# Nanobody contacts on a polymer-forming cytoskeletal protein

The nanobody covers a surface of loops and adjoining strands on its target, a polymer-forming cytoskeletal protein. Phenylalanine, alanine and glycine lie there among asparagines, aspartates and a lysine.

Target sequence: MNTIIINGQRFNTSGNNISVTNNQVIVDGKVVQGNLSGIVEVKFEGDLASLKCNGSATVNGNVFGSVNAGGSVDCGDVGKNIDAGGSVTCGFVGGNIDAGGSVRYKK

Starting nanobody: DVQLVESGGGLVQPGGSLRLSCAASGFTSSLRDMGWFRQAPGKEREFIGGIFVKIGSAYYAVSVKGRFTISRDNSKNTLYLQMNSLRPEDTAVYYCAANTSLSAADNGDADYWGQGTLVTVSS

Predicted starting complex, target first:
């Protein structure tokens, strides 16, 4: 059971593939929260398959695939790419980092 | 020619064990991470865990932590999944996945996938 925080609201989930699109939070292909408005920030405690959101993303853990965020990204190691509208703070990244702001490596 | 080939699936009783293998071949660029996913009938694909090749440490989804172990033999370029204390809910097709230093710029989980190997845990 992992903890996900969406705009300050806490959810528990066993899922690890998170997307925020069209005012909905989708976990492992299932809508778990609808009727969101504005920018959606995501904080996740644990390891993910991938993450996509239109706001900033914080992952206290690793990501096997990619992280896509409209804002800044703070995460551990990432197997594929990070695409951020803002700054990126991360561990090891297997692919590319595309950041609107600065990039800082934790190690 | 990049290829991931899973093996070791089969039928096992609850509480039993299986070891899956994934042979990786044709990777001319460095592997960055490898991992295991599974998909049960009628469900979405679930990430089980992975290993970053350079660091060598494994990490796991909460659903399998403490029961499953991921390891890799660098000399054989082979990824393993040791599954212990198997339960009927572990029944699924298990897929090996990998990313390289030349990974595509997409939002997906992995660039390379194996064909899958079926694990059935029946009471």
């Amino acid at each position: 059971m992992n903890t996900i925080i969406i705009n300050g609201q806490r959810f528990n989930t066993s899922g690890n593939n998170i997307s925020v699109t069209n005012n909905q939070v989708i976990v492992d292909g299932k809508v778990v929260q609808g009727n969101l408005s504005g920018i959606v920030e995501v904080k996740f405690e644990g390891d993910l398959a991938s993450l996509k959101c239109n706001g900033s993303a914080t992952v206290n853990g690793n990501v096997f695939g990619s992280v896509n965020a409209g804002g800044s990204v703070d995460c551990g190691d990432v197997g594929k790419n990070i695409d951020a509208g803002g700054s990126v703070t991360c561990g090891f990244v297997g692919g590319n980092i595309d950041a609107g702001g600065s990039v800082r490596y934790k190690k | 020619d990049v290829q991931l080939v899973e093996s070791g699936g089969g039928l096992v009783q609850p509480g039993g064990s299986l070891r899956l293998s994934c042979a990786a071949s044709g990777f001319t660029s460095s592997l960055r991470d490898m991992g295991w996913f599974r998909q049960a009938p009628g469900k979405e694909r679930e990430f089980i865990g992975g290993i970053f090749v350079k660091i060598g440490s494994a990490y796991y989804a909460v659903s399998v932590k403490g029961r499953f172990t991921i390891s890799r033999d660098n000399s054989k370029n082979t990824l393993y999944l040791q599954m212990n204390s198997l339960r009927p809910e572990d029944t699924a097709v298990y897929y090996c996945a990998a990313n390289t230093s030349l990974s595509a710029a997409d939002n997906g989980d992995a660039d390379y996938w194996g064909q899958g190997t079926l694990v059935t845990v029946s009471s």

All structures and binding outcomes here are computed predictions, with no measurements behind them. Residues are numbered sequentially along each chain, not by an antibody scheme, and every replacement is in the binder.

## CDR1, CDR3 and the target's Phe64 region

The first mutant has tyrosine in place of Arg32 and methionine in place of Asp33 in CDR1, plus glutamate in place of Asp109 in CDR3. Arg32 hydrogen-bonds to the backbone of target Gly94, Asp33 rests against target Phe64 and Gly79, and Asp109 bonds to target Asn17 and touches Ala49. Following these replacements, the complex is predicted to be less stable than with the starting design. No reliable pose emerges, so the cause stays open.

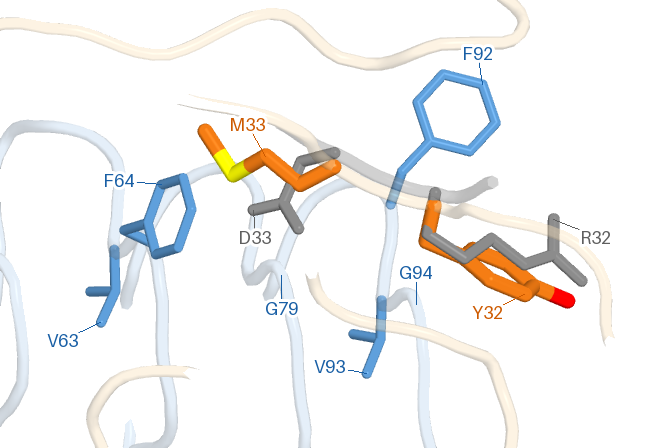
Tyrosine in place of Arg32 and methionine in place of Asp33 near target Phe64, Gly79 and Gly94, with old side chains gray, new ones orange and target residues blue. Dashes in these pictures mark polar contacts in a single prediction; the text goes by what most predictions agree on, which may be fewer bonds.

Glutamate in place of Asp109 returns with tyrosine in place of Gly35, which grazes target Phe64, and isoleucine in place of Thr100, which has no lasting contact. Incorporating them is expected to reduce affinity sharply. The binder cannot be placed with confidence. A ring at position 35 may be too bulky, though its effect is not isolated.

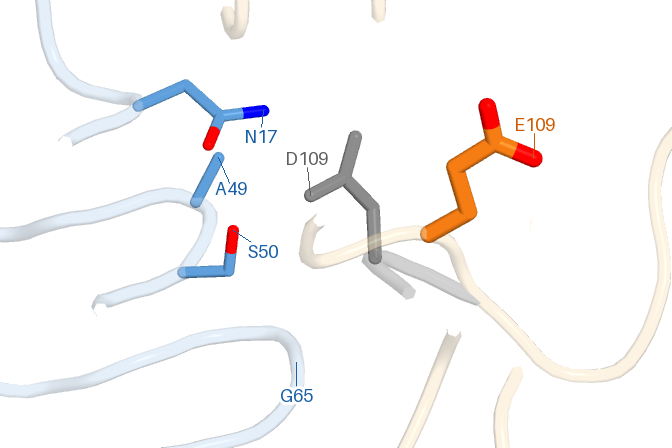
Glutamate in place of Asp109, overlaid on the earlier pose near target Asn17 and Ala49.

## CDR2 and the loops around it

In CDR2, methionine goes in place of Tyr59, which lies against target Asp47 and Asn62. Under this replacement, predicted affinity goes down steeply. No dependable pose results; a flexible, nonpolar chain may be a poor partner for these polar residues.

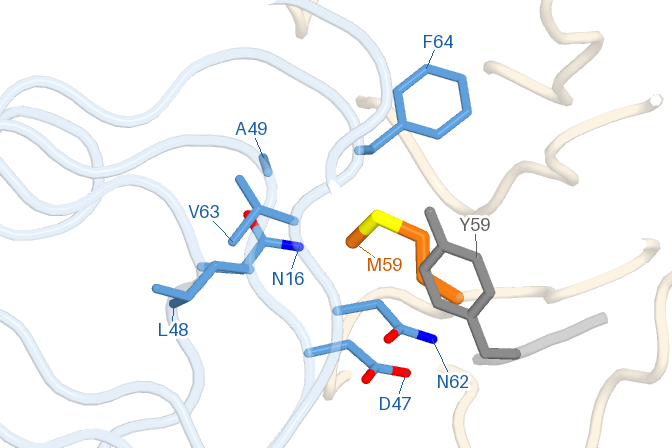
Methionine in place of Tyr59, near target Asp47 and Asn62.

The next mutant has alanine in place of Asp33, arginine in place of Ser103 and glutamate in place of Asp111. Asp33 meets target Phe64 and Gly79, Ser103 has no regular partner, and Asp111 forms a salt bridge with target Lys80. For this combination, modelled binding worsens greatly. The pose is uncertain, but arginine might be repelled by that lysine.

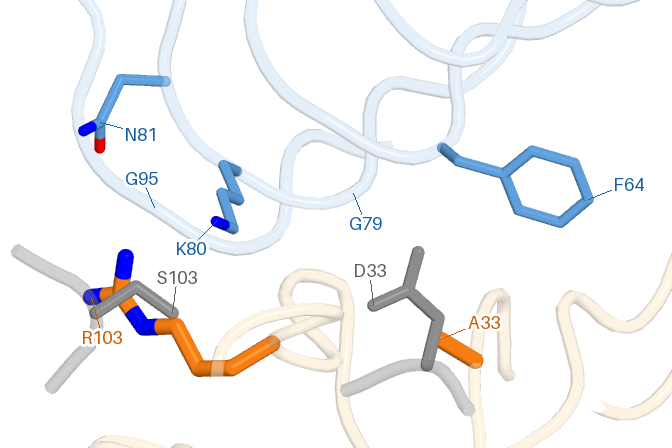
Alanine in place of Asp33 and arginine in place of Ser103, with target Phe64, Gly79 and Lys80.

Another mutant combines threonine in place of Asp33, threonine in place of Ala58 and serine in place of Tyr59. Ala58 has no consistent contact, while Asp33 adjoins target Phe64 and Tyr59 covers target Asp47 and Asn62. The set appears to improve predicted binding, and it becomes the best design so far.

Thr33 keeps the aspartate's contacts, Thr58 brushes target Asp47 and Asn62, and Ser59 rests on Asp47. In the framework, Tyr60 gains a backbone hydrogen bond to target Asp47 and Val62 reaches target Asn2, although binder Ala97 and Asn107 lose contacts. A smaller residue at 59 may let the framework approach, and an uncharged one at 33 may better suit the target's ring, but the credit cannot be divided.

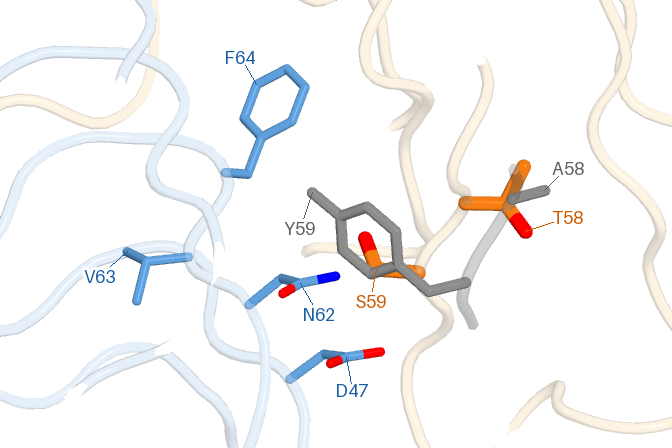
Serine in place of Tyr59 and threonine in place of Ala58, near target Asp47 and Asn62.

On this background, tyrosine goes in place of Ser59, beside target Asp47, and arginine in place of Ser103, which now skims target Lys80. Engineered into the best design so far, the pair loosens predicted binding considerably. No trustworthy pose remains. Restored bulk, repulsion between positive charges, or both could be responsible.

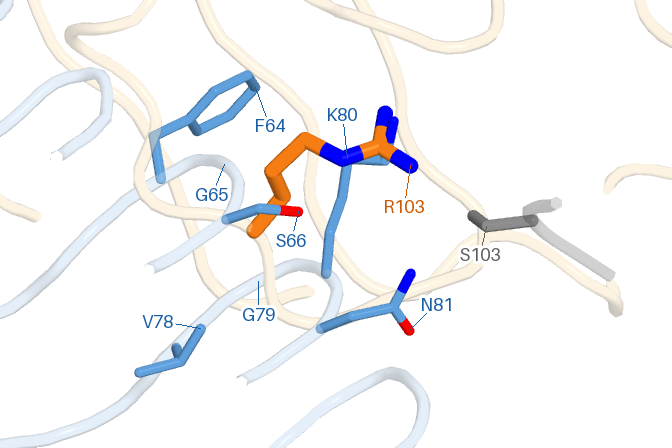
Arginine in place of Ser103, overlaid on the earlier pose near target Lys80 and Asn81.

## Around target Phe64 and Lys80

Proline goes in place of Gly50, a CDR2 residue in faint contact with target Phe64. Following this replacement, the modelled complex is far less stable. Its geometry is unresolved, but proline may distort the binder's strand or crowd the target's ring.

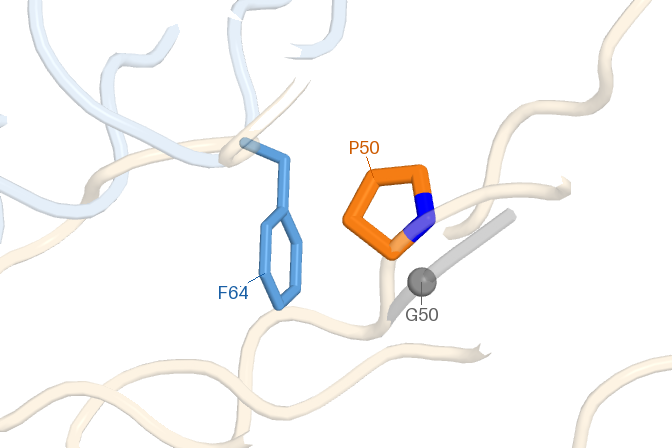
Proline in place of Gly50, overlaid on the earlier pose beside target Phe64.

The next mutant has glycine in place of Ser59, arginine in place of Gly108 and phenylalanine in place of Asp111. Ser59 touches target Asp47, Gly108 skims target Ser50, Gly65, Ser66 and Lys80, and Asp111 pairs with that lysine. Incorporating all three is predicted to reduce affinity greatly. There is no convincing pose, though removing an acid while adding a positive charge near lysine is plausibly costly.

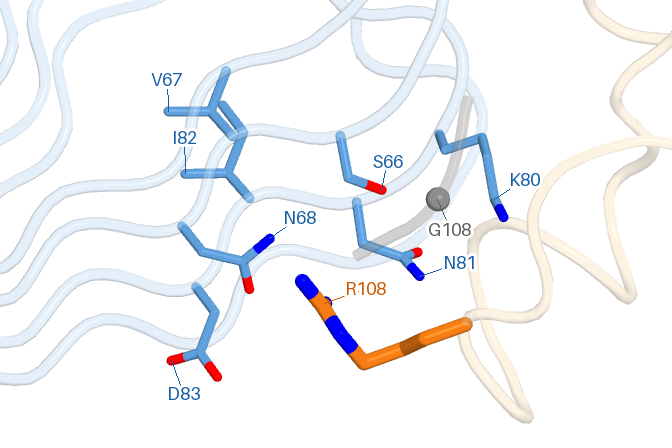
Arginine in place of Gly108, overlaid on the earlier pose near target Ser66, Lys80 and Asn81.

Alanine in place of Gly35 adds one methyl group where CDR1 lightly meets target Phe64. Under this replacement, computed affinity goes down sharply. The binder finds no clear placement. Together with the earlier tyrosine, this suggests that there is little room for any side chain here.

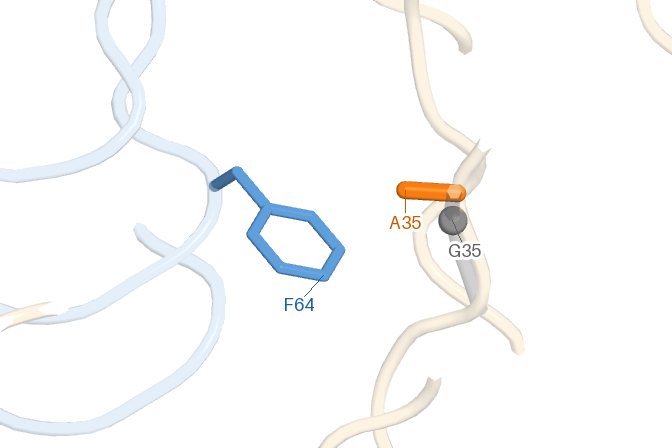
Alanine in place of Gly35, beside target Phe64.

In CDR3, glycine goes in place of both Asn99 and Ala105. Asn99 hydrogen-bonds to the backbone of target Phe64 and leans on Lys80, while Ala105 just reaches target Asn81. For this pair, predicted binding worsens greatly. The binder shifts, and neither glycine holds a contact. The lost hydrogen bond and a floppier loop are both plausible causes.

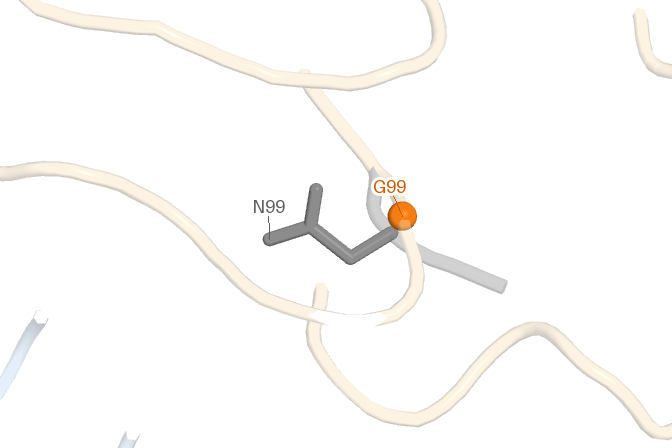
Glycine in place of Asn99, with the old binder overlaid on the new pose and no target residue near enough to draw.

Back in CDR1, tryptophan goes in place of Met34, which only grazes target Phe64. This replacement appears to improve modelled binding and is carried forward. Trp34 itself still hardly meets the target, but neighbouring Thr33 gains a hydrogen bond to the backbone of target Phe64, while binder Phe52 loses contact with target Phe92. The larger side chain probably acts indirectly, adjusting how CDR1 sits.

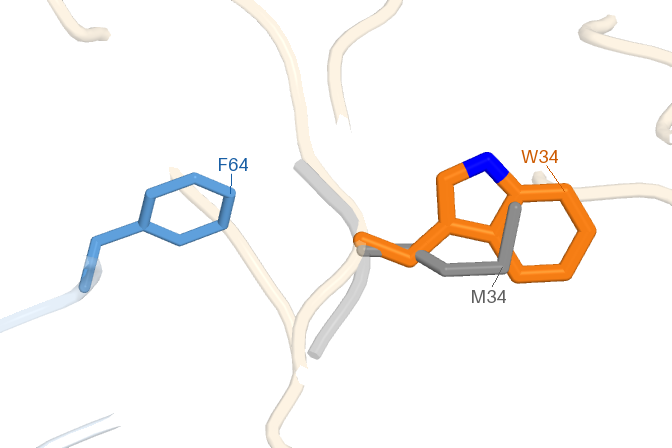
Tryptophan in place of Met34, near target Phe64.

## The loops facing target Asn17 and Gly94

The next mutant has glutamine in place of Ser101, which lacks a steady partner, and glutamate in place of Asp109, which contacts target Asn17 and Ala49. Engineered into the best design so far, they loosen predicted binding. Glu109 keeps both contacts and Gln101 brushes target Gly94. Binder Ser103 gains contact with target Lys80, and binder Ala104 bonds to target Lys80 and Asn81, but the backbone bond between binder Gly108 and target Ser66 disappears. These exchanges do not clearly explain the decline.

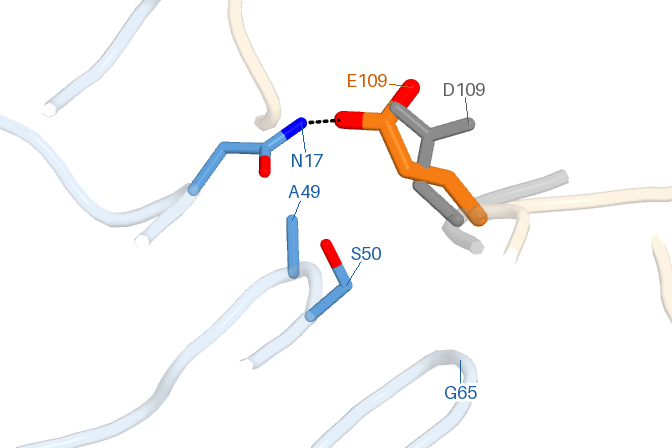
Glutamate in place of Asp109, near target Asn17 and Ala49.

Glutamine in place of Ser101 is then paired with threonine in place of Arg32, which by now only skims target Gly79 and Gly94. Following these replacements, the complex is predicted to be more stable, and both are kept. Thr32 hydrogen-bonds to the backbone of target Gly79 and lies against Gly94, which binder Gln101 lightly touches. Gly108 again loses its bond, and Asp109 leaves target Ala49. A short hydroxyl side chain may suit the exposed backbone of these target glycines, although Thr32 is never tested alone.

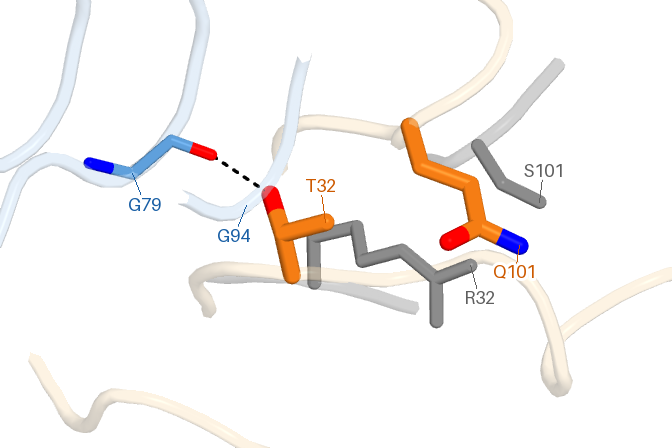
Threonine in place of Arg32 and glutamine in place of Ser101, near target Gly79 and Gly94.

## Target Phe92 and the charged contacts

Isoleucine in place of Thr33 comes with tryptophan in place of Lys54. Thr33 bonds to the backbone of target Phe64 and touches Gly79, while Lys54 in CDR2 lies against target Phe92. Incorporating both is expected to reduce affinity severely. The pose is undetermined. Isoleucine lacks threonine's hydrogen-bonding hydroxyl, which could matter, as could the bulk of tryptophan.

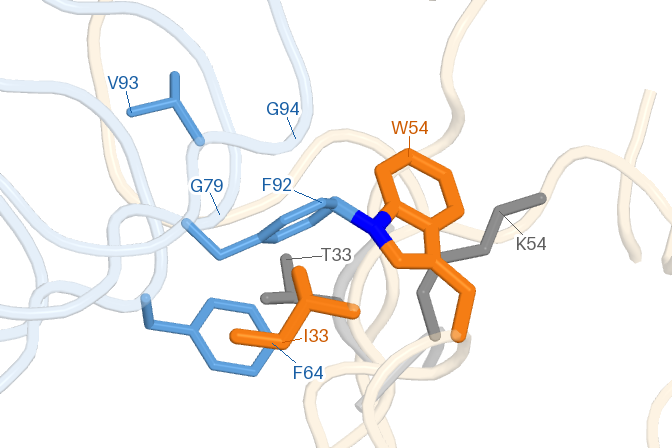
Isoleucine in place of Thr33 and tryptophan in place of Lys54, with target Phe64, Gly79 and Phe92.

Aspartate goes in place of Ser59, which sits against target Asp47. Under this replacement, predicted affinity drops a long way. No reliable pose is found, and repulsion between the two carboxylates is the likely reason.

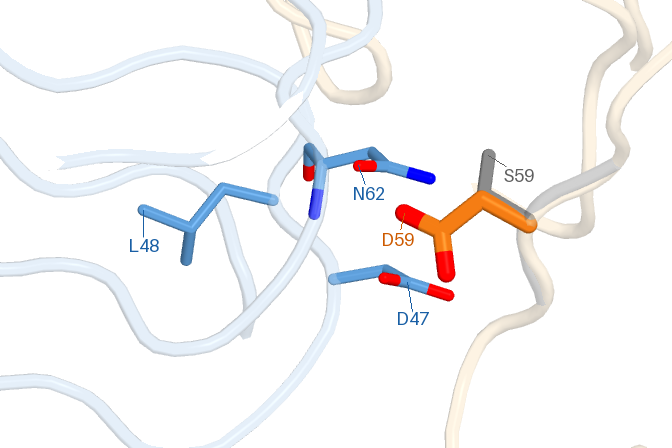
Aspartate in place of Ser59, overlaid on the earlier pose near target Asp47 and Asn62.

Another mutant has histidine in place of Lys54, threonine in place of Ser103 and serine in place of Asp111. Lys54 contacts target Phe92, and Ser103 grazes target Lys80, the salt-bridge partner of Asp111. For this set, computed binding worsens. His54 stays on target Phe92, but Thr103 and Ser111 make only glancing contacts. Binder Asp106 gains a salt bridge to target Lys80, while Ile55 and Ser57 let go of target Asp77 and Tyr60 loses its bond to target Asp47. The new bridge may not offset those losses and that of the original bridge.

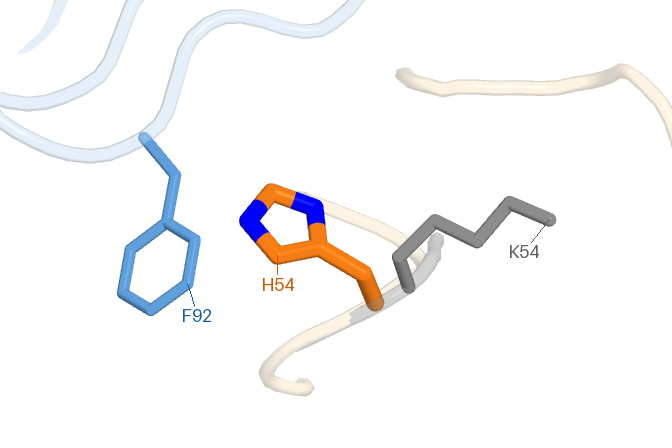
Histidine in place of Lys54, beside target Phe92.

Tryptophan in place of Asp111 changes the partner of target Lys80 on its own. It appears to impair predicted binding greatly. The binder moves, with Trp111 settling on target Ala49 and Phe64. Binder Phe37 trades target Phe64 for Ala49, and Ser57 loses its bond to target Asp77. Despite some new CDR2 contacts, the result suggests that the aspartate helps hold the binder's orientation.

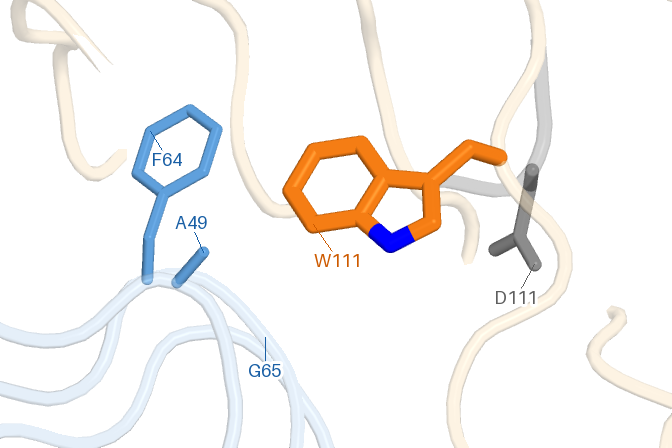
Tryptophan in place of Asp111 near target Ala49 and Phe64, with the old binder overlaid on the new pose.

## The whole interface

The best design overall carries Thr32, Thr33, Trp34, Thr58, Ser59 and Gln101. It has a confidently modelled interface and is predicted to bind far better than the starting design.

Final nanobody: DVQLVESGGGLVQPGGSLRLSCAASGFTSSLTTWGWFRQAPGKEREFIGGIFVKIGSTSYAVSVKGRFTISRDNSKNTLYLQMNSLRPEDTAVYYCAANTQLSAADNGDADYWGQGTLVTVSS

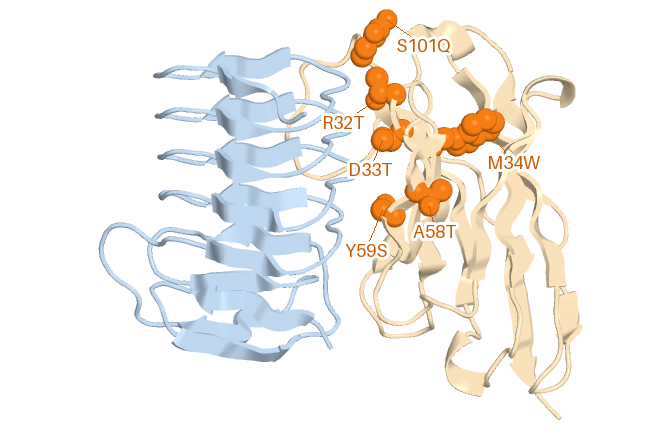
The final complex, with the target pale blue, the binder pale orange and side chains that differ from the start as orange spheres.

The predictions favor a binder that meets target Phe64 with the framework rings Phe37 and Phe47 and bonds to its backbone through the short polar side chains of Thr33 and Asn99. Tryptophan suits binder position 34, while positions 35 and 50 are best left as glycine. Nearby, Thr32 bonds to target Gly79, Phe52 covers target Asn62 and Asp77 through Gly79, Ser57 bonds to target Asp77, and Lys54 and Ile55 rest on target Phe92.

Opposite target Asp47, the favored designs have a small, neutral serine at 59 and a backbone bond from Tyr60. Opposite target Lys80, they keep aspartate at 111. Single replacements argue against alanine at 35, proline at 50, methionine or aspartate at 59 and tryptophan at 111. Arginine at 103 and glutamate at 109 also look worth avoiding: neither is tested alone, but every mutant carrying either is predicted to bind more weakly.